Client: The target is a helicase associated domain-containing protein from the Streptomyces griseus group: QAFERGLGALAQWVEREGADRPVPRGAVVQVAVDGEAEPVPVRLGVWISNTKARKDRLNTDQLTSLAKLGMAWAGPASAIATVPARHALQPAPPKKTHRSSV

The starting nanobody, numbered sequentially along its chain, is: QVQLQESGGGSVQAGGSLKLSCAASGRTFSRYTIGWFRQAPGQDREFVATILRAGVTFYADSVKGRFTISRDNAKNTGYLQMNSLKPEDTAVYYCAAMRGYRGIGAGAYDYWGQGTQVTVSS

A model of the two together, with the target as the first chain:
């Protein structure tokens, strides 16, 4: 499926459930697509797993969009190595030090 | 409830630029996903671009790299910057809004403007 359809399904789920709730592996989201009268199901949990596994194929804009929607693995390296984050980072501007977590 | 009004349409030669505005009435503009659609004569309305509350954007393949959607929540206004315009971009452009993102399809959008004409001549 096109990256945009999966990202849109994630956005829809986050707006409904909140960015701090993990996406279940079996999650399916019904999304409205161009040219279709009925929503199309997206297997969001599977899409996330596949997209994470292929992270190296993603450009900076794609990673930024995923991080804005709560996918910590897509965020800046500071989200990974920096263990001590209590933290950390808060939603606001994507720049610089702060970003999320607890 | 939100009402939308487009502006900024007009005629331009190929290669030119236009910036469309979508003025919204209401204090809750920031809670809406804003989309742009277009319809050329004899064709179905097609998706152009959307910008979500979180600032995530999506574009139709036909406009990627040329169009930029943005929003200014303090002014209750969405924008579509259209660069490198081609005759095939000629259409009536519609602004649309929905509460909570449900996909790029036109059927997900609850509120629609009346449209603004964009004409690109070679």
């Amino acid at each position: 499926q096109a990256f945009e359809r999966g990202l849109g399904a994630l956005a829809q789920w986050v707006e409904r459930e909140g960015a701090d709730r993990p996406v279940p592996r079996g999650a399916v989201v019904q999304v409205a697509v161009d040219g279709e009268a009925e929503p199309v199901p997206v297997r969001l949990g599977v899409w996330i797993s596949n997209t994470k596994a292929r992270k190296d194929r993603l450009n900076t804009d794609q990673l930024t969009s995923l991080a804005k929607l709560g996918m910590a693995w897509a965020g800046p390296a500071s989200a990974i190595a920096t263990v001590p984050a209590r933290h950390a980072l808060q939603p606001a501007p994507p720049k610089k030090t702060h970003r999320s977590s607890v | 409830q939100v009402q939308l009004q487009e502006s900024g349409g007009g005629s331009v030669q190929a290669g030119g630029s236009l910036k469309l505005s979508c003025a919204a009435s209401g204090r809750t503009f920031s809670r809406y996903t804003i989309g742009w659609f277009r319809q050329a004569p004899g064709q179905d309305r097609e998706f152009v671009a959307t910008i979500l509350r979180a600032g995530v954007t999506f574009y139709a393949d036909s406009v990627k790299g040329r169009f930029t959607i943005s929003r200014d929540n303090a002014k209750n206004t969405g924008y579509l910057q259209m660069n490198s315009l081609k005759p095939e971009d000629t259409a009536v452009y519609y602004c649309a809004a929905m509460r909570g993102y449900r996909g790029i399809g036109a059927g997900a959008y609850d509120y629609w403007g009346q449209g603004t004409q964009v004409t690109v001549s070679s």

Consultant: Every structure and outcome here reflects a computed view of the interface, not a laboratory measurement.

Client: Binder Arg53, in CDR2, grazes target Glu15. Does mutating arginine 53 to lysine compromise binding relative to the parent sequence?

Consultant: No, it's predicted to match it, so the parent stays. Lys53 rests against Glu15, while binder Phe47 loses a backbone hydrogen bond to target Asp34. Either long, positive side chain probably suits the glutamate.

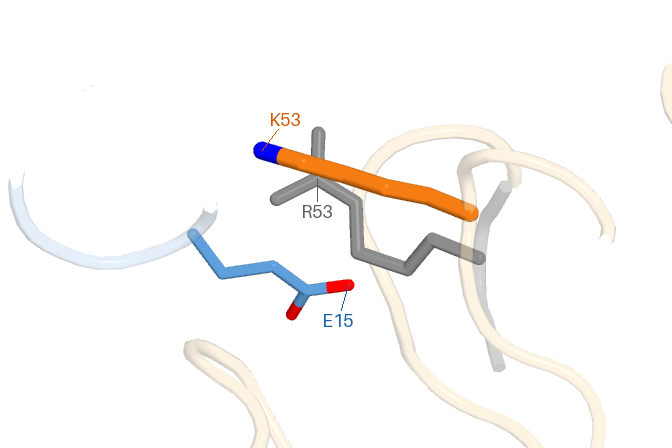
Arginine 53 to lysine, with the old side chain gray, the new one orange and target Glu15 blue. The close-ups each come from a single predicted structure, whose polar contacts are dashed; the description keeps to bonds found in a majority of the models.

Client: In CDR3, binder Arg102 lies against target Gln12 and pairs backbones with Ala32. Does arginine 102 to alanine strengthen, weaken or preserve binding?

Consultant: Weakens it greatly, by this estimate, and no reliable pose emerges. Alanine can still make backbone bonds, so the long side chain probably matters.

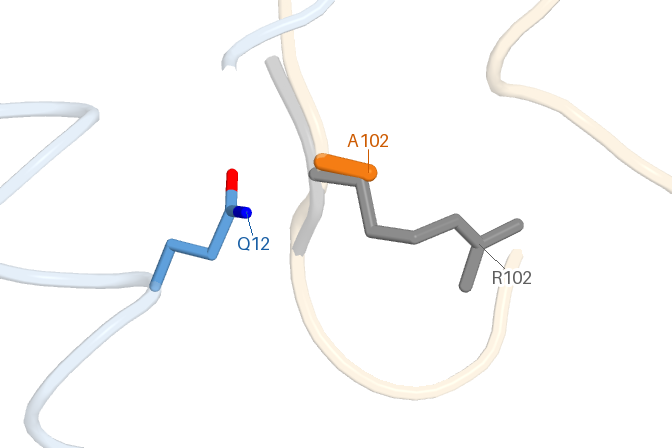
Arginine 102 to alanine, laid onto the parent's pose beside target Gln12.

Client: Binder Leu52, in CDR2, brushes target Ala11 and Glu15. Does leucine 52 to phenylalanine reduce affinity?

Consultant: Yes, predicted affinity falls sharply, and the binder's placement becomes uncertain. A rigid ring may not fit so near the target helix.

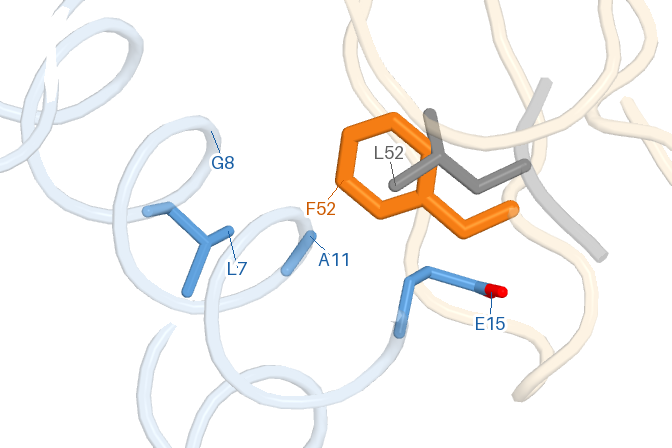
Leucine 52 to phenylalanine, with target Leu7, Gly8, Ala11 and Glu15.

Client: Binder Gly105, in CDR3, shares a backbone hydrogen bond with target Ala32. Does glycine 105 to alanine compromise binding?

Consultant: No, modelled binding is about level, and the parent keeps glycine. Ala105 only skims target Ala32 and Asp34, without that bond, and binder Phe47 loses its bond to Asp34. The contacts don't explain why these losses cost so little.

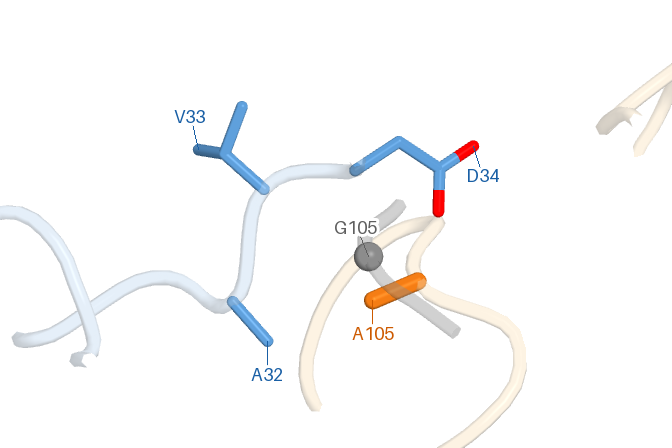
Glycine 105 to alanine, with target Ala32, Val33 and Asp34.

Client: Binder Phe58, in CDR2, covers Glu4, Leu7 and Gly8 on a target helix. What's your estimate for phenylalanine 58 to tyrosine?

Consultant: Weaker predicted binding, with no dependable pose. The added hydroxyl may crowd the helix or be buried without a partner.

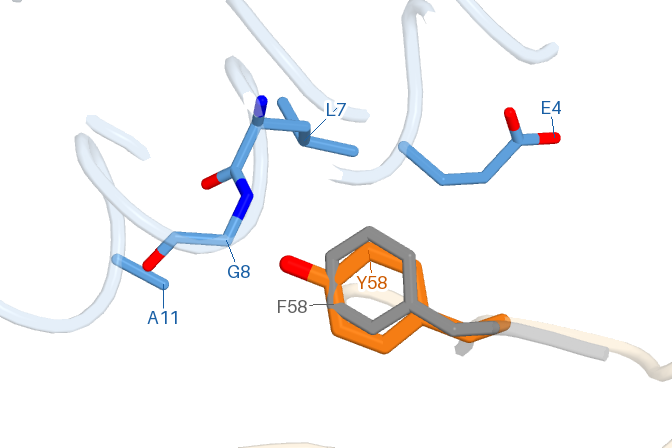
Phenylalanine 58 to tyrosine, with target Glu4, Leu7, Gly8 and Ala11.

Client: Binder Gly100, in CDR3, just reaches target Glu15. Does glycine 100 to arginine reduce affinity?

Consultant: No, predicted affinity increases, and this variant becomes the parent sequence. Arg100 only brushes target Glu15 and Arg16, so contacts explain little. Attraction to Glu15 or a less flexible loop might contribute.

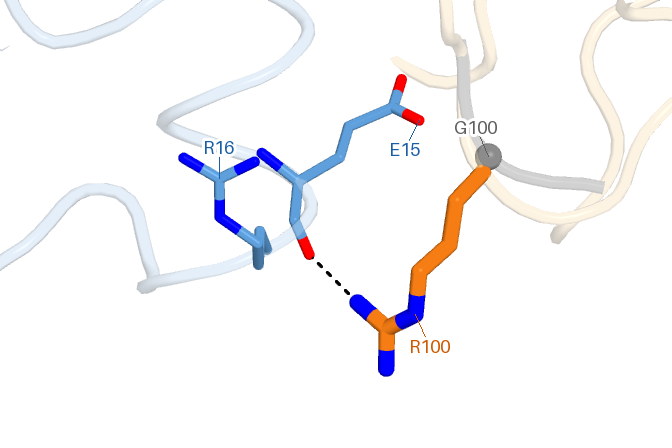
Glycine 100 to arginine, with target Glu15 and Arg16.

Client: Binder Ala54, in CDR2, lightly touches target Lys68 and Leu69. Does alanine 54 to aspartate compromise binding?

Consultant: Yes, severely in the prediction, which gives no trustworthy pose. Although Lys68 offers an opposite charge, taking water from a carboxylate beside Leu69 may cost more than that attraction repays.

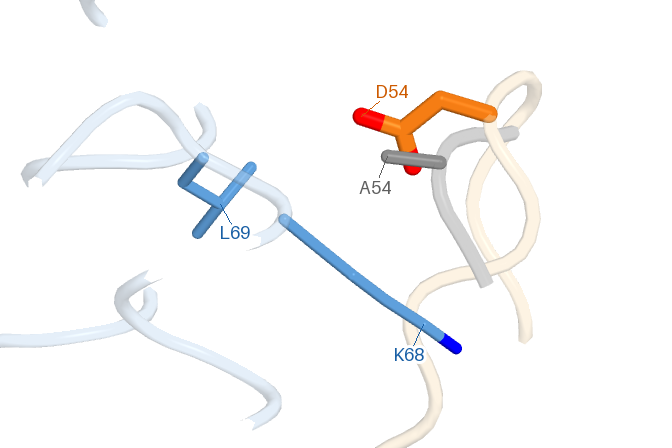
Alanine 54 to aspartate, with target Lys68 and Leu69.

Client: Binder Val56, also in CDR2, nestles among target Leu7, Ser65, Lys68 and Leu69. Does valine 56 to proline strengthen, weaken or preserve binding?

Consultant: Weakens it greatly, by this estimate, and the binder can't be placed with confidence. Proline restricts the backbone and removes its amide hydrogen, probably distorting a loop that fits this largely hydrophobic patch.

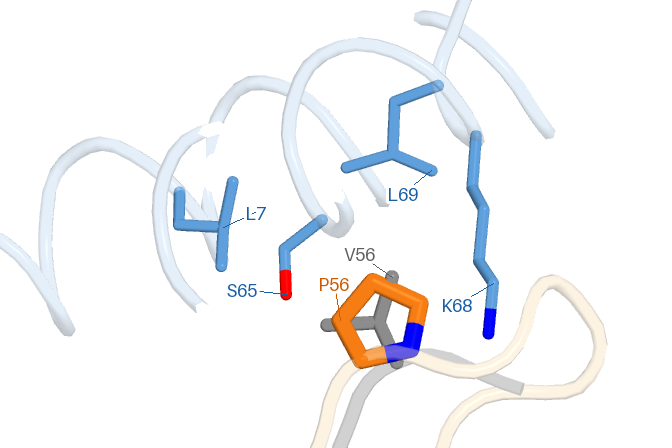
Valine 56 to proline, with target Leu7, Ser65, Lys68 and Leu69.

Client: Binder Gly103, in CDR3, skims target Gln12, Val31 and Ala32. Does glycine 103 to tyrosine reduce affinity?

Consultant: Yes, computed affinity decreases. Tyr103 leans on Ala32, and target Glu15 gains a salt bridge from binder Arg53 and packing from Arg100 and Tyr101. However, binder Arg102 and Ile104 lose their backbone bonds to Ala32, and Phe47 its packing against target Asp34. The ring seems to disturb the fit along the target strand, outweighing the added contacts.

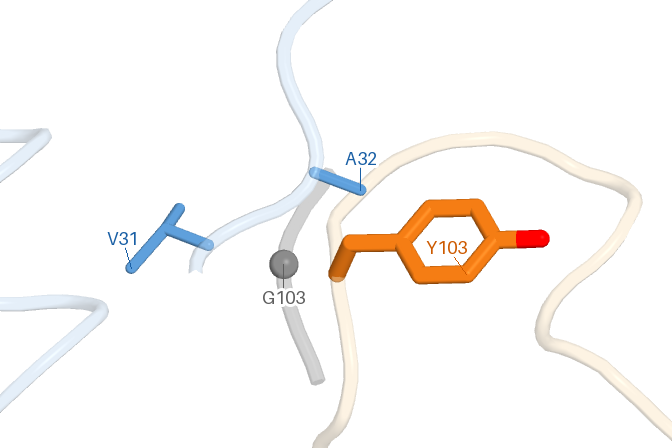
Glycine 103 to tyrosine, with target Val31 and Ala32.

Client: Binder Tyr101, in CDR3, lies across target Gly8, Ala11 and Gln12, and its backbone bonds to Glu15. Does tyrosine 101 to alanine compromise binding?

Consultant: Yes, predicted binding is far worse, with no convincing pose. The target's small glycine and alanine probably leave a shallow surface that a ring can cover and a methyl cannot.

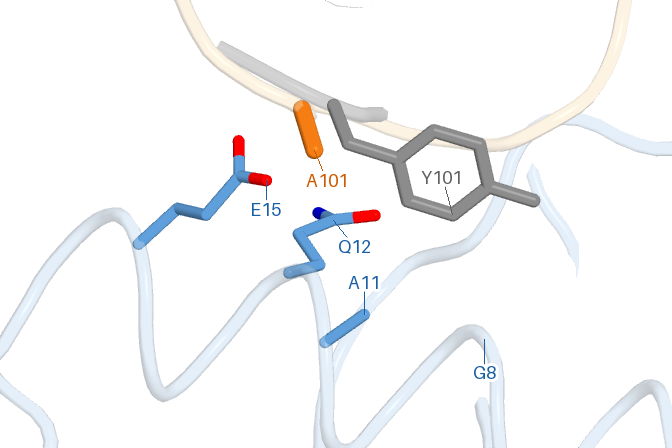
Tyrosine 101 to alanine, laid onto the parent's pose with target Gly8, Ala11, Gln12 and Glu15.

Client: Binder Ile104, in CDR3, pairs backbones with target Ala32 and presses against Val33 and Asp34. What's your estimate for isoleucine 104 to threonine?

Consultant: Stronger predicted binding, so the mutation joins Arg100 in the parent sequence. Thr104 keeps the Ala32 bond and adds a hydrogen bond to the backbone of Asp34. A small polar side chain apparently suits this stretch of backbone better than a larger hydrocarbon.

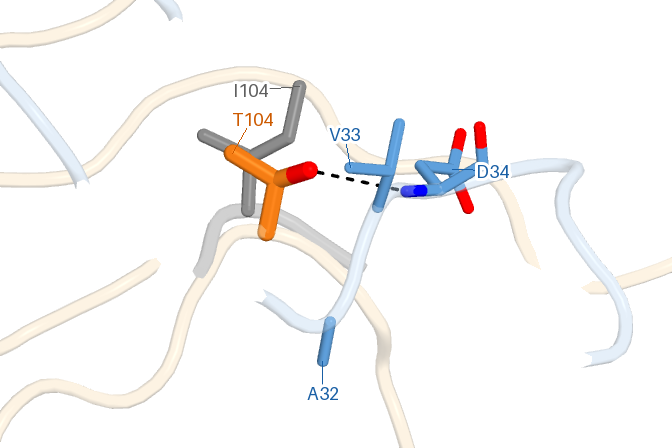
Isoleucine 104 to threonine, with target Ala32, Val33 and Asp34.

Client: Binder Gly105 still bonds to the backbone of target Ala32. In this parent, does glycine 105 to alanine reduce affinity?

Consultant: No, predicted affinity increases, and the mutation is carried forward. Ala105 now keeps the bond and also packs against Ala32. This mutation was neutral before Arg100 and Thr104 arrived. Perhaps the smaller neighbor at 104 lets the methyl settle, though no variant separates those two influences.

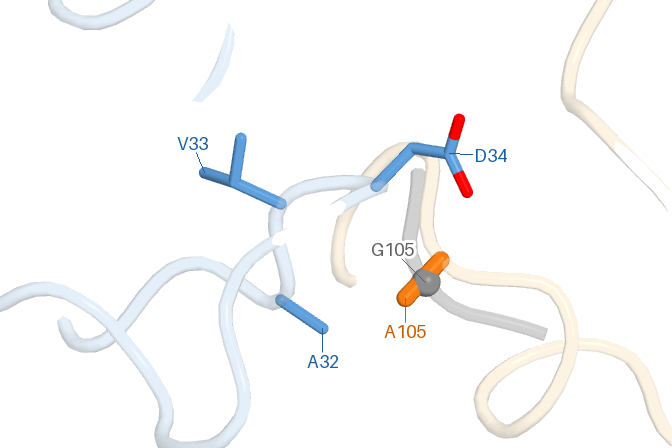
Glycine 105 to alanine, with target Ala32, Val33 and Asp34.

Client: Binder Gly103 now grazes target Val31 and Ala32. Does glycine 103 to phenylalanine compromise binding?

Consultant: Yes, heavily, as modelled. Phe103 rests on Ala32, binder Tyr101 gains packing against target Ala11 and Gln12, and binder Arg53 trades packing for a salt bridge with target Glu15. But binder Phe47 loses both its bond and its packing with target Asp34. Both rings tried here disturb that framework contact, suggesting the loop needs glycine's small size or flexibility.

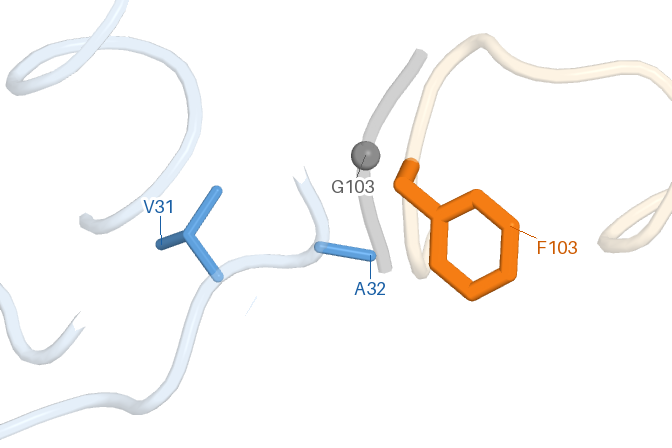
Glycine 103 to phenylalanine, with target Val31 and Ala32.

Client: Binder Arg99, in CDR3, has only slight contact with target Glu15. Does arginine 99 to leucine strengthen, weaken or preserve binding?

Consultant: Preserves it, by this estimate, and the parent is unchanged. Leu99 is similarly peripheral, while binder Arg53 gains a salt bridge with Glu15. The charge at 99 looks dispensable.

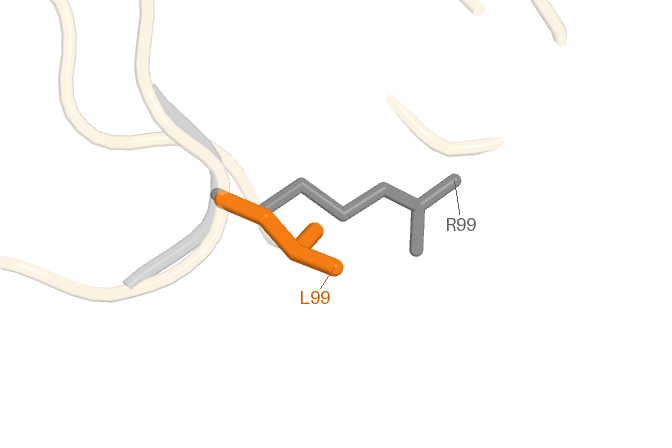
Arginine 99 to leucine, with no target residue close enough to draw.

Client: Binder Ala54 still brushes target Lys68 and Leu69. Does alanine 54 to aspartate reduce affinity in the current parent?

Consultant: Yes, predicted affinity again drops steeply. Asp54 only skims those residues, forming no salt bridge, and the pose shifts. Binder Tyr101 gains packing against target Ala11 and Gln12, but binder Arg53, Val56 and Arg102 lose theirs against target Glu15, Leu7 and Gln12, respectively. This again suggests a poorly accommodated carboxylate.

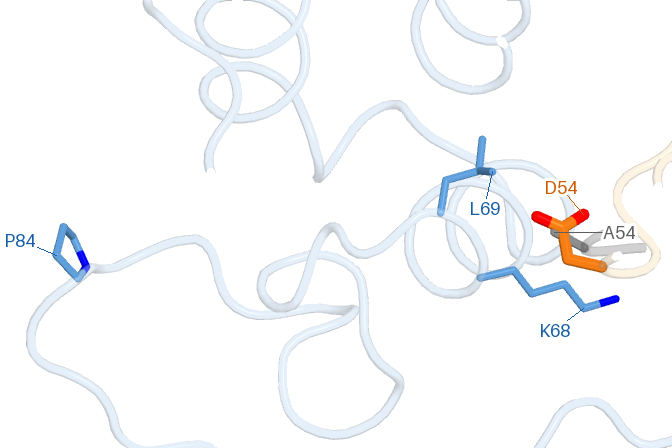
Alanine 54 to aspartate, with target Lys68, Leu69 and Pro84.

Client: Binder Arg53 now lies against target Glu15. Does arginine 53 to lysine compromise binding here?

Consultant: No, it's predicted to match the parent, which keeps arginine. Lys53 makes the same contact, so the two again look interchangeable.

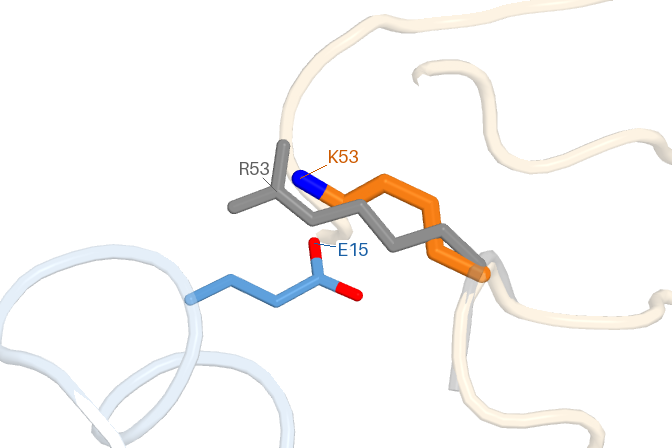
Arginine 53 to lysine, with target Glu15.

Client: At that same contact with target Glu15, does arginine 53 to glycine strengthen, weaken or preserve binding?

Consultant: Weakens it, by this estimate. Gly53 makes no lasting target contact, and binder Arg102 loses its packing against target Gln12. Since lysine serves, length, positive charge or both probably help, though glycine may also loosen the loop.

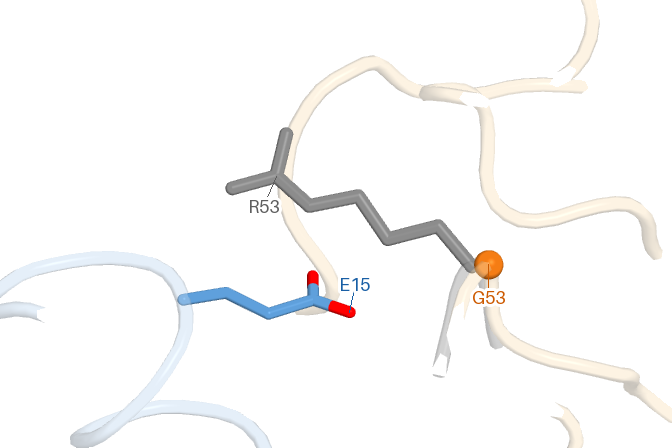
Arginine 53 to glycine, with target Glu15.

Client: Which design comes out best overall?

Consultant: The one combining glycine 100 to arginine, isoleucine 104 to threonine and glycine 105 to alanine. Its predicted binding is far better than the starting nanobody's, and its interface is modelled with confidence. Its sequence is: QVQLQESGGGSVQAGGSLKLSCAASGRTFSRYTIGWFRQAPGQDREFVATILRAGVTFYADSVKGRFTISRDNAKNTGYLQMNSLKPEDTAVYYCAAMRRYRGTAAGAYDYWGQGTQVTVSS

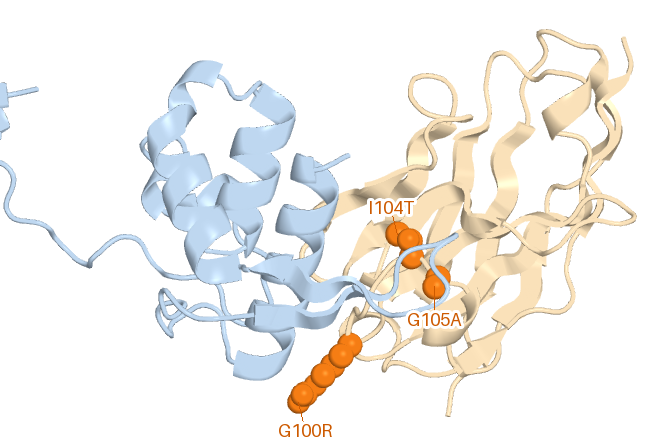
The final complex, with the target pale blue, the binder pale orange and side chains that differ from the start as orange spheres.

Client: What does this target want from a binder?

Consultant: On the target's helices, the predictions favor hydrophobic packing from binder Val56 and the rings of Phe58 and Tyr101. They also favor long, positive side chains nearby: binder Arg102 against target Gln12, and Arg100 plus arginine or lysine at 53 near target Glu15.

At the target strand, they favor backbone bonds from binder positions 102, 104 and 105 to Ala32. That arrangement does best with glycine at 103, threonine at 104 and, in that setting, alanine at 105. In the framework, Phe47 contacts target Asp34, Lys64 forms a salt bridge with target Glu4, and Asp61 bonds to target Gln1 while sitting near the like charge of Glu4, though no variant tests those positions.

The predictions argue against rings at binder positions 52 and 103, aspartate at 54, proline at 56, tyrosine at 58, and stripping back the side chains at 53, 101 or 102.